# Designing an antibody against a Gfo/Idh/MocA family protein

The target is a Gfo/Idh/MocA family protein from Alphaproteobacteria, and the sequence may represent just one domain.

Target sequence: MTTWGLIGASTIAAEHMIGAFRSNGGQITSVLSADAERAERYAEAHGITRGMTSLEEMLADPGLDAVYISTTNEKHFAQAMAAIAAGKHVLCEKPLATTIGDA

The site combines helices, strands and loops. The binder is an antibody Fv with a heavy chain (HC) and a light chain (LC), each numbered sequentially rather than by an antibody scheme.

Starting design: VH: QVQLVQSGAEVKKPGASVKLSCKASGFTSILEFISWVRQAPGQGLEWMGEINPKLGDTNYAQKFQGRVTITADTSTSTAYMELSSLRSEDTAVYYCAREEVVVTEGDRIIIMNLMTSWGQGTLVTVSS VL: DIQMTQSPSSLSASVGDKVTITCHASQGIFNFLAWYQQKPGKAPKPLIYAASNLQSGVPSRFSGGGSGADYTLTISSLQPEDFATYYCQQSLKRSRTFGQGTKVEIK

A model of the two together, with the target as the first chain:
Amino acid sequence: MTTWGLIGASTIAAEHMIGAFRSNGGQITSVLSADAERAERYAEAHGITRGMTSLEEMLADPGLDAVYISTTNEKHFAQAMAAIAAGKHVLCEKPLATTIGDA
Amino acid sequence: QVQLVQSGAEVKKPGASVKLSCKASGFTSILEFISWVRQAPGQGLEWMGEINPKLGDTNYAQKFQGRVTITADTSTSTAYMELSSLRSEDTAVYYCAREEVVVTEGDRIIIMNLMTSWGQGTLVTVSS
Amino acid sequence: DIQMTQSPSSLSASVGDKVTITCHASQGIFNFLAWYQQKPGKAPKPLIYAASNLQSGVPSRFSGGGSGADYTLTISSLQPEDFATYYCQQSLKRSRTFGQGTKVEIK
């Protein structure tokens, strides 16, 4: 079973990707938001094990395989690079590509 | 140019351990991993595990958990793989490979590691 | 672990033929898939990443496709240097797995 973490408590994740991950042999164990209350409410609403505010804590989970980044803020590049350095693979909604390509 | 040079062939008895080395031209990025992949005679490729040499993080295939240890020495730019409790079915060519980050374009972006550079392979023969 | 099954296990083809190799994952892998080429006595080399993206230096006769759990590698016009064994490999899980390989032989 593939284990996903959600970076961003987003409508796109809720409408499309949570269902896609689950129907393809995946489970979702964490969701990250800067707002702890939003992370917890989102986790409860979607049957996700943990709401979290620390990217470092999410990425420290040895059971985590991949992350889905659904935000559009300036943090995308840093979040993606942290995930890769921690051995997690990344699925990201646009517009990340120019930030990584410019590095 | 990235070049990986592996240690020489080994002959071992069942129950022994083997430690193989893989010398790289450098470990300069926290985004790079070294994987170990083996191939038994006439068989396919089998991923064994990986290490991030700069950060020390490791991940092992379930099949090898408890028997494999992957380490790295950044001062000598060398990765190591040790396999214990050897059996005849561990007879194989063992490759190290450097994983580098690759990025796609499009509406959804995949960022993943790709085994871009491979060592020449080290034959390990386990026989009684 | 995600099981990767290639078809066919081997094939014979002539120079100029179109060759298609398929790879089936035991679950959807969201295009986290690479293809590798291996010639006898040599280490593998990458051809395609993320299902359809050609690695630098790989001839344009190679292409990748598919989605979900089912992927293809196509060689549009087989050349003498393309006789090799081809492996798909999933990179969705941290524990990577390869298909069993497809040997492409000269007819």

Initially, HC CDR-H3 pairs backbone to backbone with target V90, C92 and K94, while the other HC loops gather around target A85. The LC covers target T2, W4, F21 and H89. Every structure and binding effect here is computed, not measured.

## Round 1

Q: HC I110 grazes target V90 and L91, while LC F30 rests against target W4, M17, A20, F21 and N24. Quick check on HC I110->L with LC F30->Y: gain, loss, or wash?

A: A large predicted loss. No reliable bound structure emerges. Tyrosine's hydroxyl may be unwelcome in that mostly hydrophobic patch, though the leucine could also be responsible.

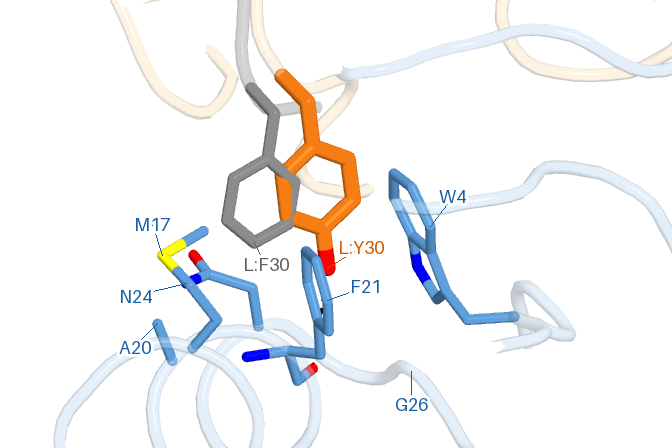
LC F30->Y beside target W4, M17, A20, F21 and N24, with the old side chain gray, the new one orange and target residues blue. These views use one predicted model apiece and draw its polar contacts as dashes; the text follows the consensus of the predictions, so the two can differ.

## Round 2

Q: HC I30 touches target A85, and LC R96 lies against target H89. Is HC I30->D with LC R96->W an improvement or a regression?

A: A severe regression in predicted binding. The complex cannot be placed with confidence. A rigid tryptophan might crowd target H89, but this round cannot separate the edits.

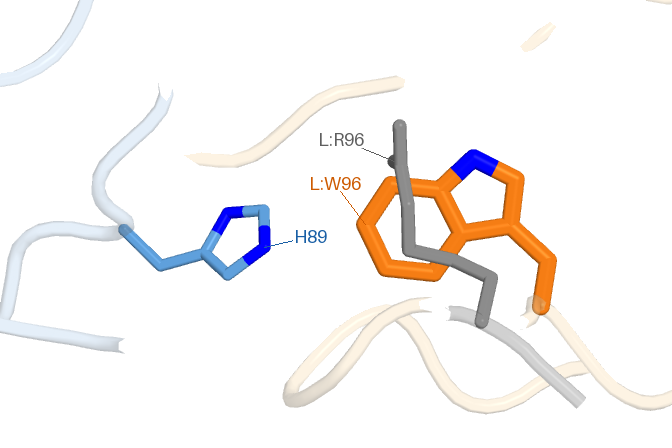
LC R96->W beside target H89.

## Round 3

Q: HC D57 brushes target A86, and HC V103 has no steady partner. LC K93 hydrogen-bonds to target M1's backbone and touches T2 and D65. Do HC D57->I, HC V103->L and LC K93->N improve on the best design so far?

A: No, predicted binding is on par, so they are dropped. HC I57 packs against target A86, HC L103 finds no partner, and LC N93 keeps only target D65. LC R94 trades target G87 for contacts including a salt bridge to D65. Gains and losses plausibly cancel.

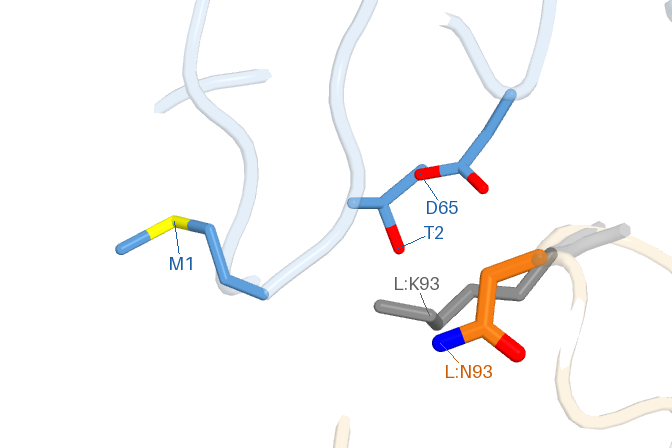
LC K93->N near target M1, T2 and D65.

## Round 4

Q: HC D107 pairs with target K94 through the backbone, and LC L92 sits against target T2 and W4. If we make HC D107->T and LC L92->F, do we lose affinity?

A: Yes, predicted affinity falls sharply. There is no trustworthy pose to inspect. Phenylalanine may be too bulky beside target W4, or the branched threonine may disturb the HC loop.

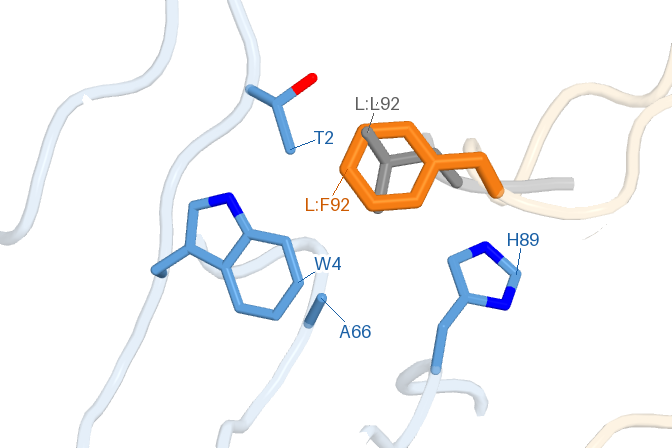
LC L92->F among target T2, W4, A66 and H89.

## Round 5

Q: HC V101 just reaches target I84, and LC R96 contacts target H89. Claim: HC V101->R with LC R96->H makes a better binder. Agree or disagree?

A: Disagree; it is predicted to bind far worse. Again the pose is uncertain. A long, charged arginine may fit poorly near target I84, although both replacements of LC R96 have now accompanied large losses.

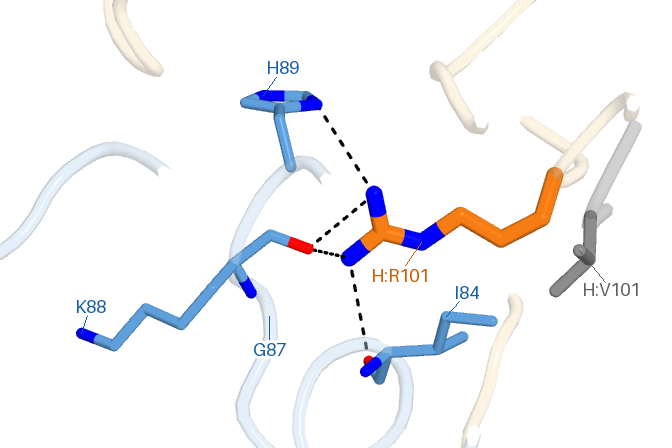
HC V101->R near target I84, G87, K88 and H89.

## Round 6

Q: HC D107 makes its backbone bond to target K94, while HC N113 skims target I84 and H89. HC D107->E with HC N113->R: gain, loss, or wash?

A: A predicted gain, and both edits carry forward. HC E107 keeps the backbone bond. HC R113 packs against target I84 and hydrogen-bonds to H89 and the backbone of G87. Arginine's reach is the likelier explanation, though neither edit is tested alone.

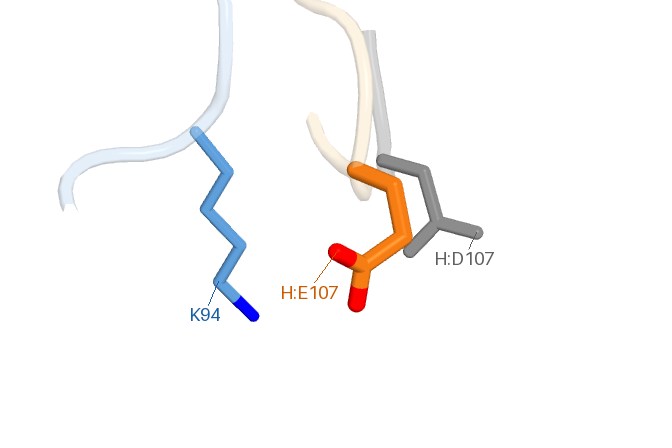
HC D107->E beside target K94.

## Round 7

Q: HC L55 rests on target A85. LC K93 bonds to target M1's backbone and touches T2 and D65. Is HC L55->K with LC K93->Q an improvement or a regression?

A: A predicted improvement, and both edits join the best design so far. HC K55 still touches target A85. LC Q93 retains the packing and moves its hydrogen bond to target T2. A neutral amide may suit that threonine, while lysine may tolerate partial exposure better than leucine.

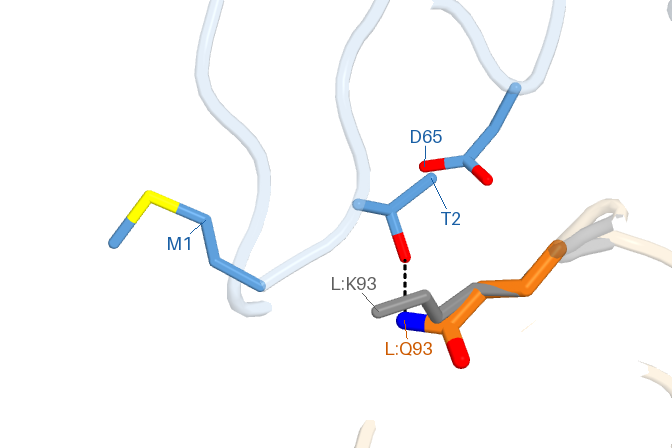
LC K93->Q near target M1, T2 and D65.

## Round 8

Q: HC I30 touches target A85. HC R108 lies across target M17 and L91 and forms a salt bridge with E93. LC R96 now only brushes target H89. Do HC I30->D, HC R108->L and LC R96->W improve on the best design so far?

A: No, they are a predicted step backward. HC D30 has no steady contact, and LC W96 packs against target H89. HC L108 touches target L91 and E93 but loses M17 and the salt bridge, a plausible cost of removing length and charge.

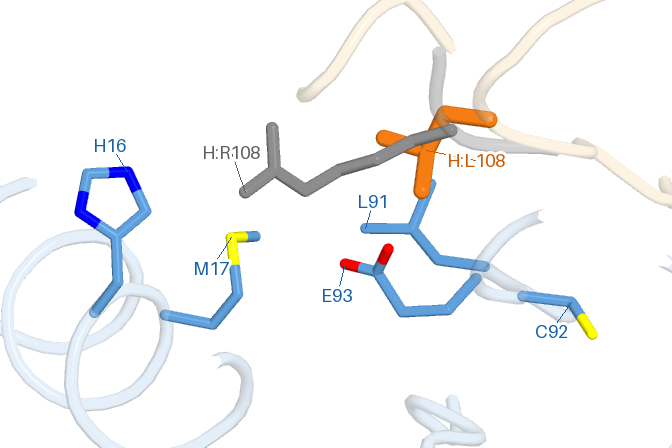
HC R108->L near target M17, L91 and E93.

## Round 9

Q: HC R108 and LC R96 start with those same contacts. If we make only HC R108->L and LC R96->W, do we lose affinity?

A: Yes, predicted affinity falls steeply. The salt bridge disappears again, and HC F33 and N52 let go of target A85. This variant differs from round 8 only in keeping HC I30, so aspartate there seems to soften the loss, for reasons the contacts leave unclear.

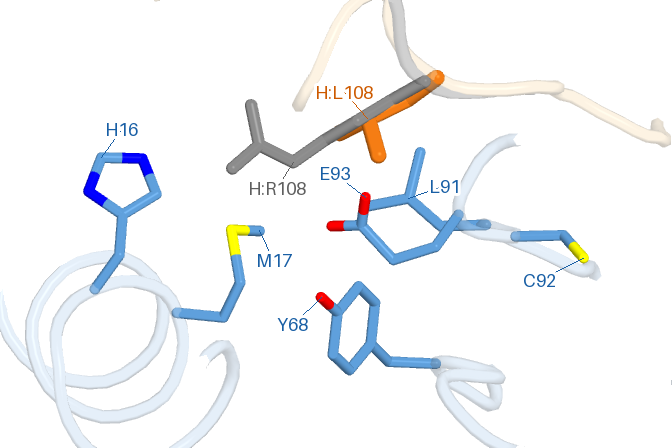
HC R108->L with target M17, Y68, L91 and E93.

## Round 10

Q: HC R113 engages target I84, G87 and H89, while LC Q93 bonds to target T2 and touches D65. Claim: HC R113->N with LC Q93->R binds better. Agree or disagree?

A: Disagree; it is predicted to bind worse. HC N113 only grazes target I84 and H89. LC R93 gains a salt bridge to target D65 but gives up the T2 hydrogen bond. The new charge pair apparently does not repay what is lost.

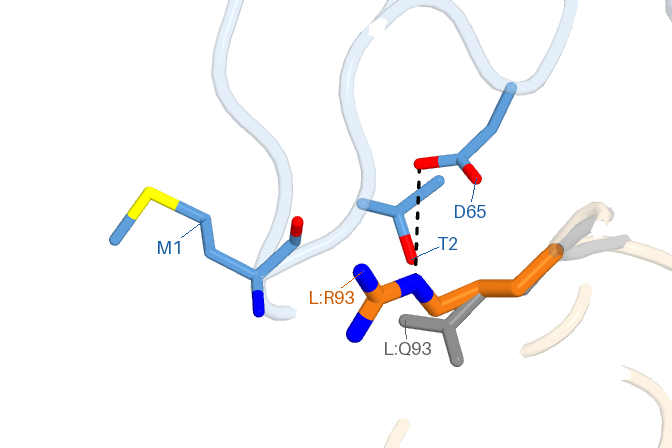
LC Q93->R near target M1, T2 and D65.

## Round 11

Q: HC V103 lightly touches target A103, and HC I110 skims target V90 and L91. HC V103->I with HC I110->M: gain, loss, or wash?

A: A predicted wash, and neither is kept. HC I103 reaches target L96, while HC M110 remains marginal. HC G106 gains a backbone bond to target K94, but packing lost elsewhere may offset these additions.

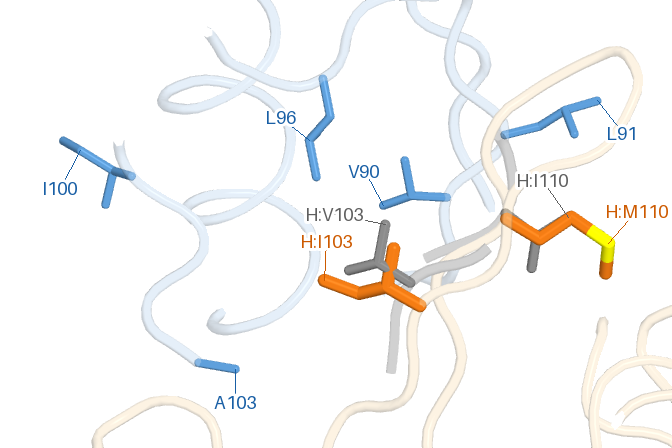
HC I110->M and HC V103->I near target V90, L91, L96 and A103.

## Round 12

Q: HC E107 now only brushes target E93 and K94. HC R108 contacts target M17 and L91 and pairs with E93. Is HC E107->W with HC R108->K an improvement or a regression?

A: Neither; it is predicted to perform on par and is set aside. HC W107 covers target M17 and L91. HC K108 preserves arginine's contacts, salt bridge included, and adds target Y68. Alongside the leucine variants, this suggests that a long, positive side chain matters more than arginine specifically.

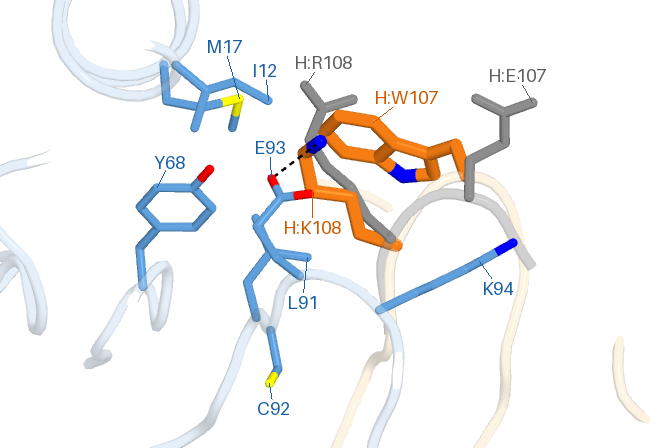
HC R108->K and HC E107->W near target M17, Y68, L91 and E93.

## Round 13

Q: HC R113 touches target I84 and bonds to G87 and H89, while LC Q93 contacts target T2 and D65. Does HC R113->Y with LC Q93->S improve on the best design so far?

A: No, it is a predicted step backward. HC Y113 packs against target I84 and bonds to its backbone, but loses G87 and H89. LC S93, probably too short, loses target T2. Several HC contacts with target A85 also vanish, so the cause may be shared.

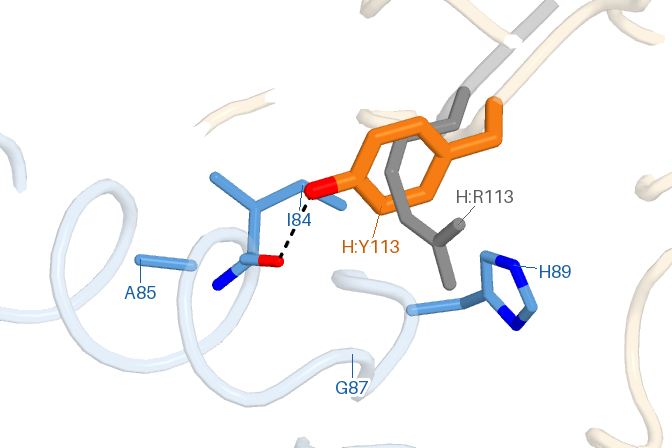
HC R113->Y near target I84, A85, G87 and H89.

## Round 14

Q: HC V103 grazes target A103, and LC G28 grazes target N24. If we make HC V103->I and LC G28->W, do we lose affinity?

A: No, predicted affinity holds without improving, so both are dropped. HC I103 only brushes target F77 and M81. LC W28 packs against and hydrogen-bonds to target N24, but LC F30 loses that residue, suggesting an exchange with little net benefit.

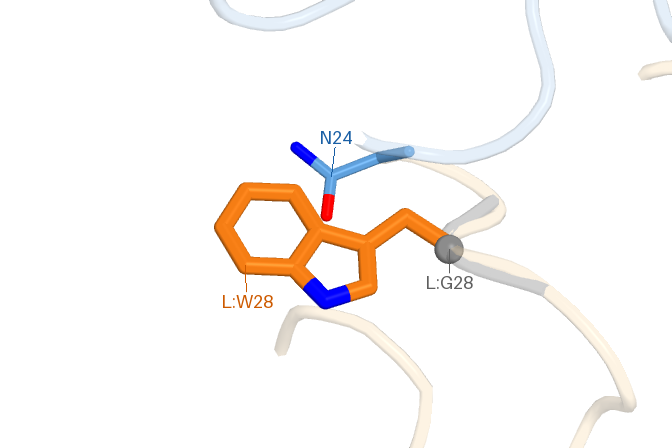
LC G28->W beside target N24.

## Round 15

Q: HC I30 rests on target A85, HC V103 skims target A103, and HC T104 has no steady partner. Claim: HC I30->D, V103->I and T104->A together bind better. Agree or disagree?

A: Agree, the variant is predicted to bind better, and all three carry forward. HC D30 only brushes target A85, and HC A104 remains unengaged. HC I103 and I111 now meet target L96, and HC G106 bonds to target K94. CDR-H3 may be better seated, but HC V103->I has twice appeared without a gain, so it cannot take sole credit.

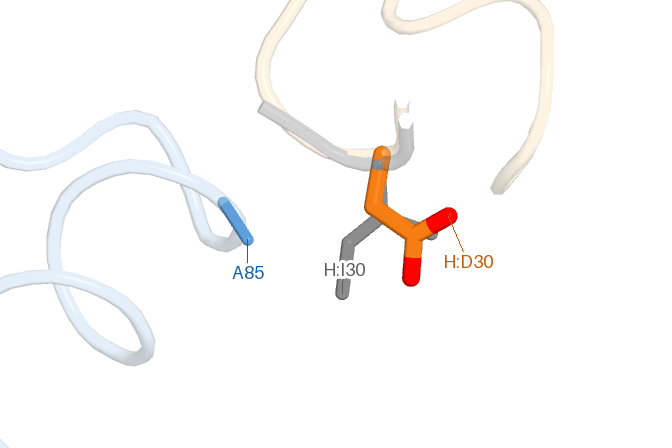
HC I30->D beside target A85.

## Round 16

Q: HC I109 pairs with target C92's backbone and also packs against K94, P95 and L96. LC F32 covers target H89, V90 and L91. HC I109->P with LC F32->Y: gain, loss, or wash?

A: A large predicted loss. No dependable pose remains. Proline lacks a backbone NH and probably disrupts the strand pairing, though tyrosine's hydroxyl could contribute.

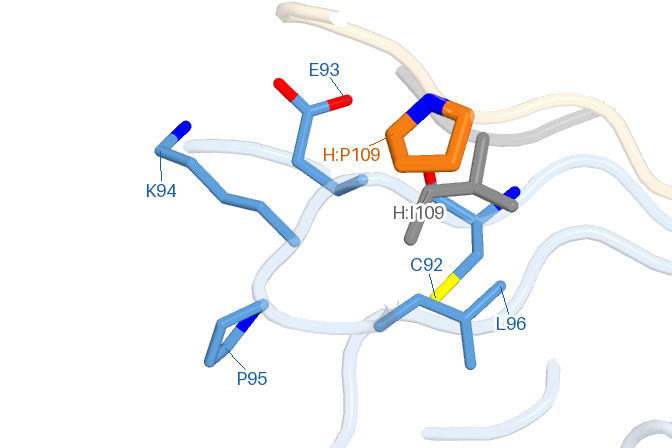
HC I109->P beside target C92, K94, P95 and L96.

## Round 17

Q: HC I103 touches target L96. HC I111 nestles among target M81, I84, V90 and L96 and pairs with V90's backbone. Is HC I103->L with HC I111->K an improvement or a regression?

A: A predicted regression. HC K111 keeps the backbone bond and touches target A80, M81 and I84, but both edited residues lose target L96. HC I109 sheds packing too. A charge probably sits badly in this hydrophobic cluster.

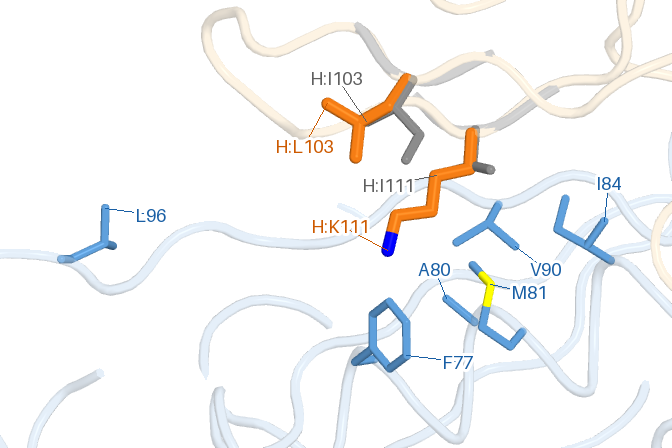
HC I111->K and HC I103->L near target A80, M81, I84, V90 and L96.

## Round 18

Q: HC R113 now touches target G87 and bonds to its backbone. LC L92 packs against target T2 and W4 and makes a backbone bond to H89. Does HC R113->L with LC L92->G improve on the best design so far?

A: No, predicted binding is on par, and neither is kept. LC G92 makes only faint contacts, and LC Q93 loses its bond to target T2. New packing from HC L113 on target I84 and H89, and from HC V101 and M112, may compensate.

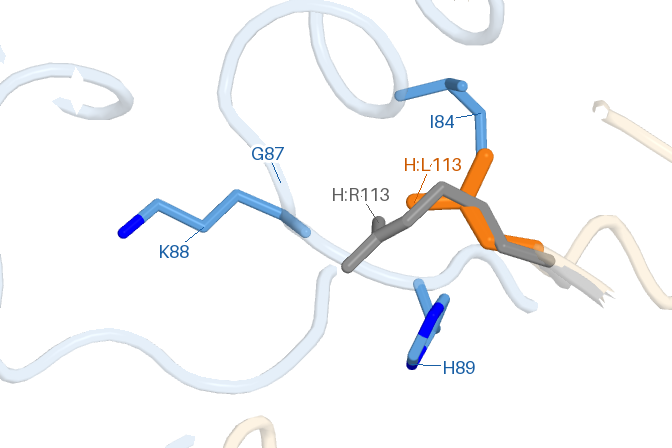
HC R113->L near target I84, G87, K88 and H89.

## What the predictions favor

The overall best is the round 15 design, carrying HC I30->D, L55->K, V103->I, T104->A, D107->E and N113->R, plus LC K93->Q. It is predicted to bind far better than the start, with a confidently modelled interface.

Final design: VH: QVQLVQSGAEVKKPGASVKLSCKASGFTSDLEFISWVRQAPGQGLEWMGEINPKKGDTNYAQKFQGRVTITADTSTSTAYMELSSLRSEDTAVYYCAREEVVIAEGERIIIMRLMTSWGQGTLVTVSS VL: DIQMTQSPSSLSASVGDKVTITCHASQGIFNFLAWYQQKPGKAPKPLIYAASNLQSGVPSRFSGGGSGADYTLTISSLQPEDFATYYCQQSLQRSRTFGQGTKVEIK

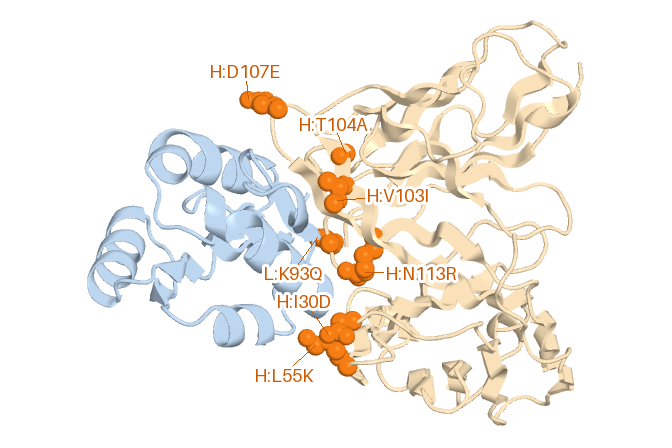
The whole final complex, with the target pale blue, the binder pale orange and side chains that differ from the start as orange spheres.

The predictions favor a CDR-H3 that extends the target's sheet. HC I109 and I111 pair with the backbones of target C92 and V90 and, with HC I103, supply hydrophobic side chains around target L96. HC 108 suits arginine or lysine facing target E93. HC 113 suits arginine reaching target G87, although leucine holds level in one combination. HC L31, F33, N52 and K55 surround target A85.

On the LC, the modelled interface rests on phenylalanine at 30, against target W4 and F21, and at 32, against target H89 to L91. Glutamine at LC 93 offers target T2 a hydrogen bond.

The predictions argue against proline at HC 109, charge at HC 101 or 111, leucine at HC 108, tyrosine at LC 30 or 32, extra bulk at LC 92, and aromatic replacements for LC R96. Each warning comes from combined edits, so each remains an inference.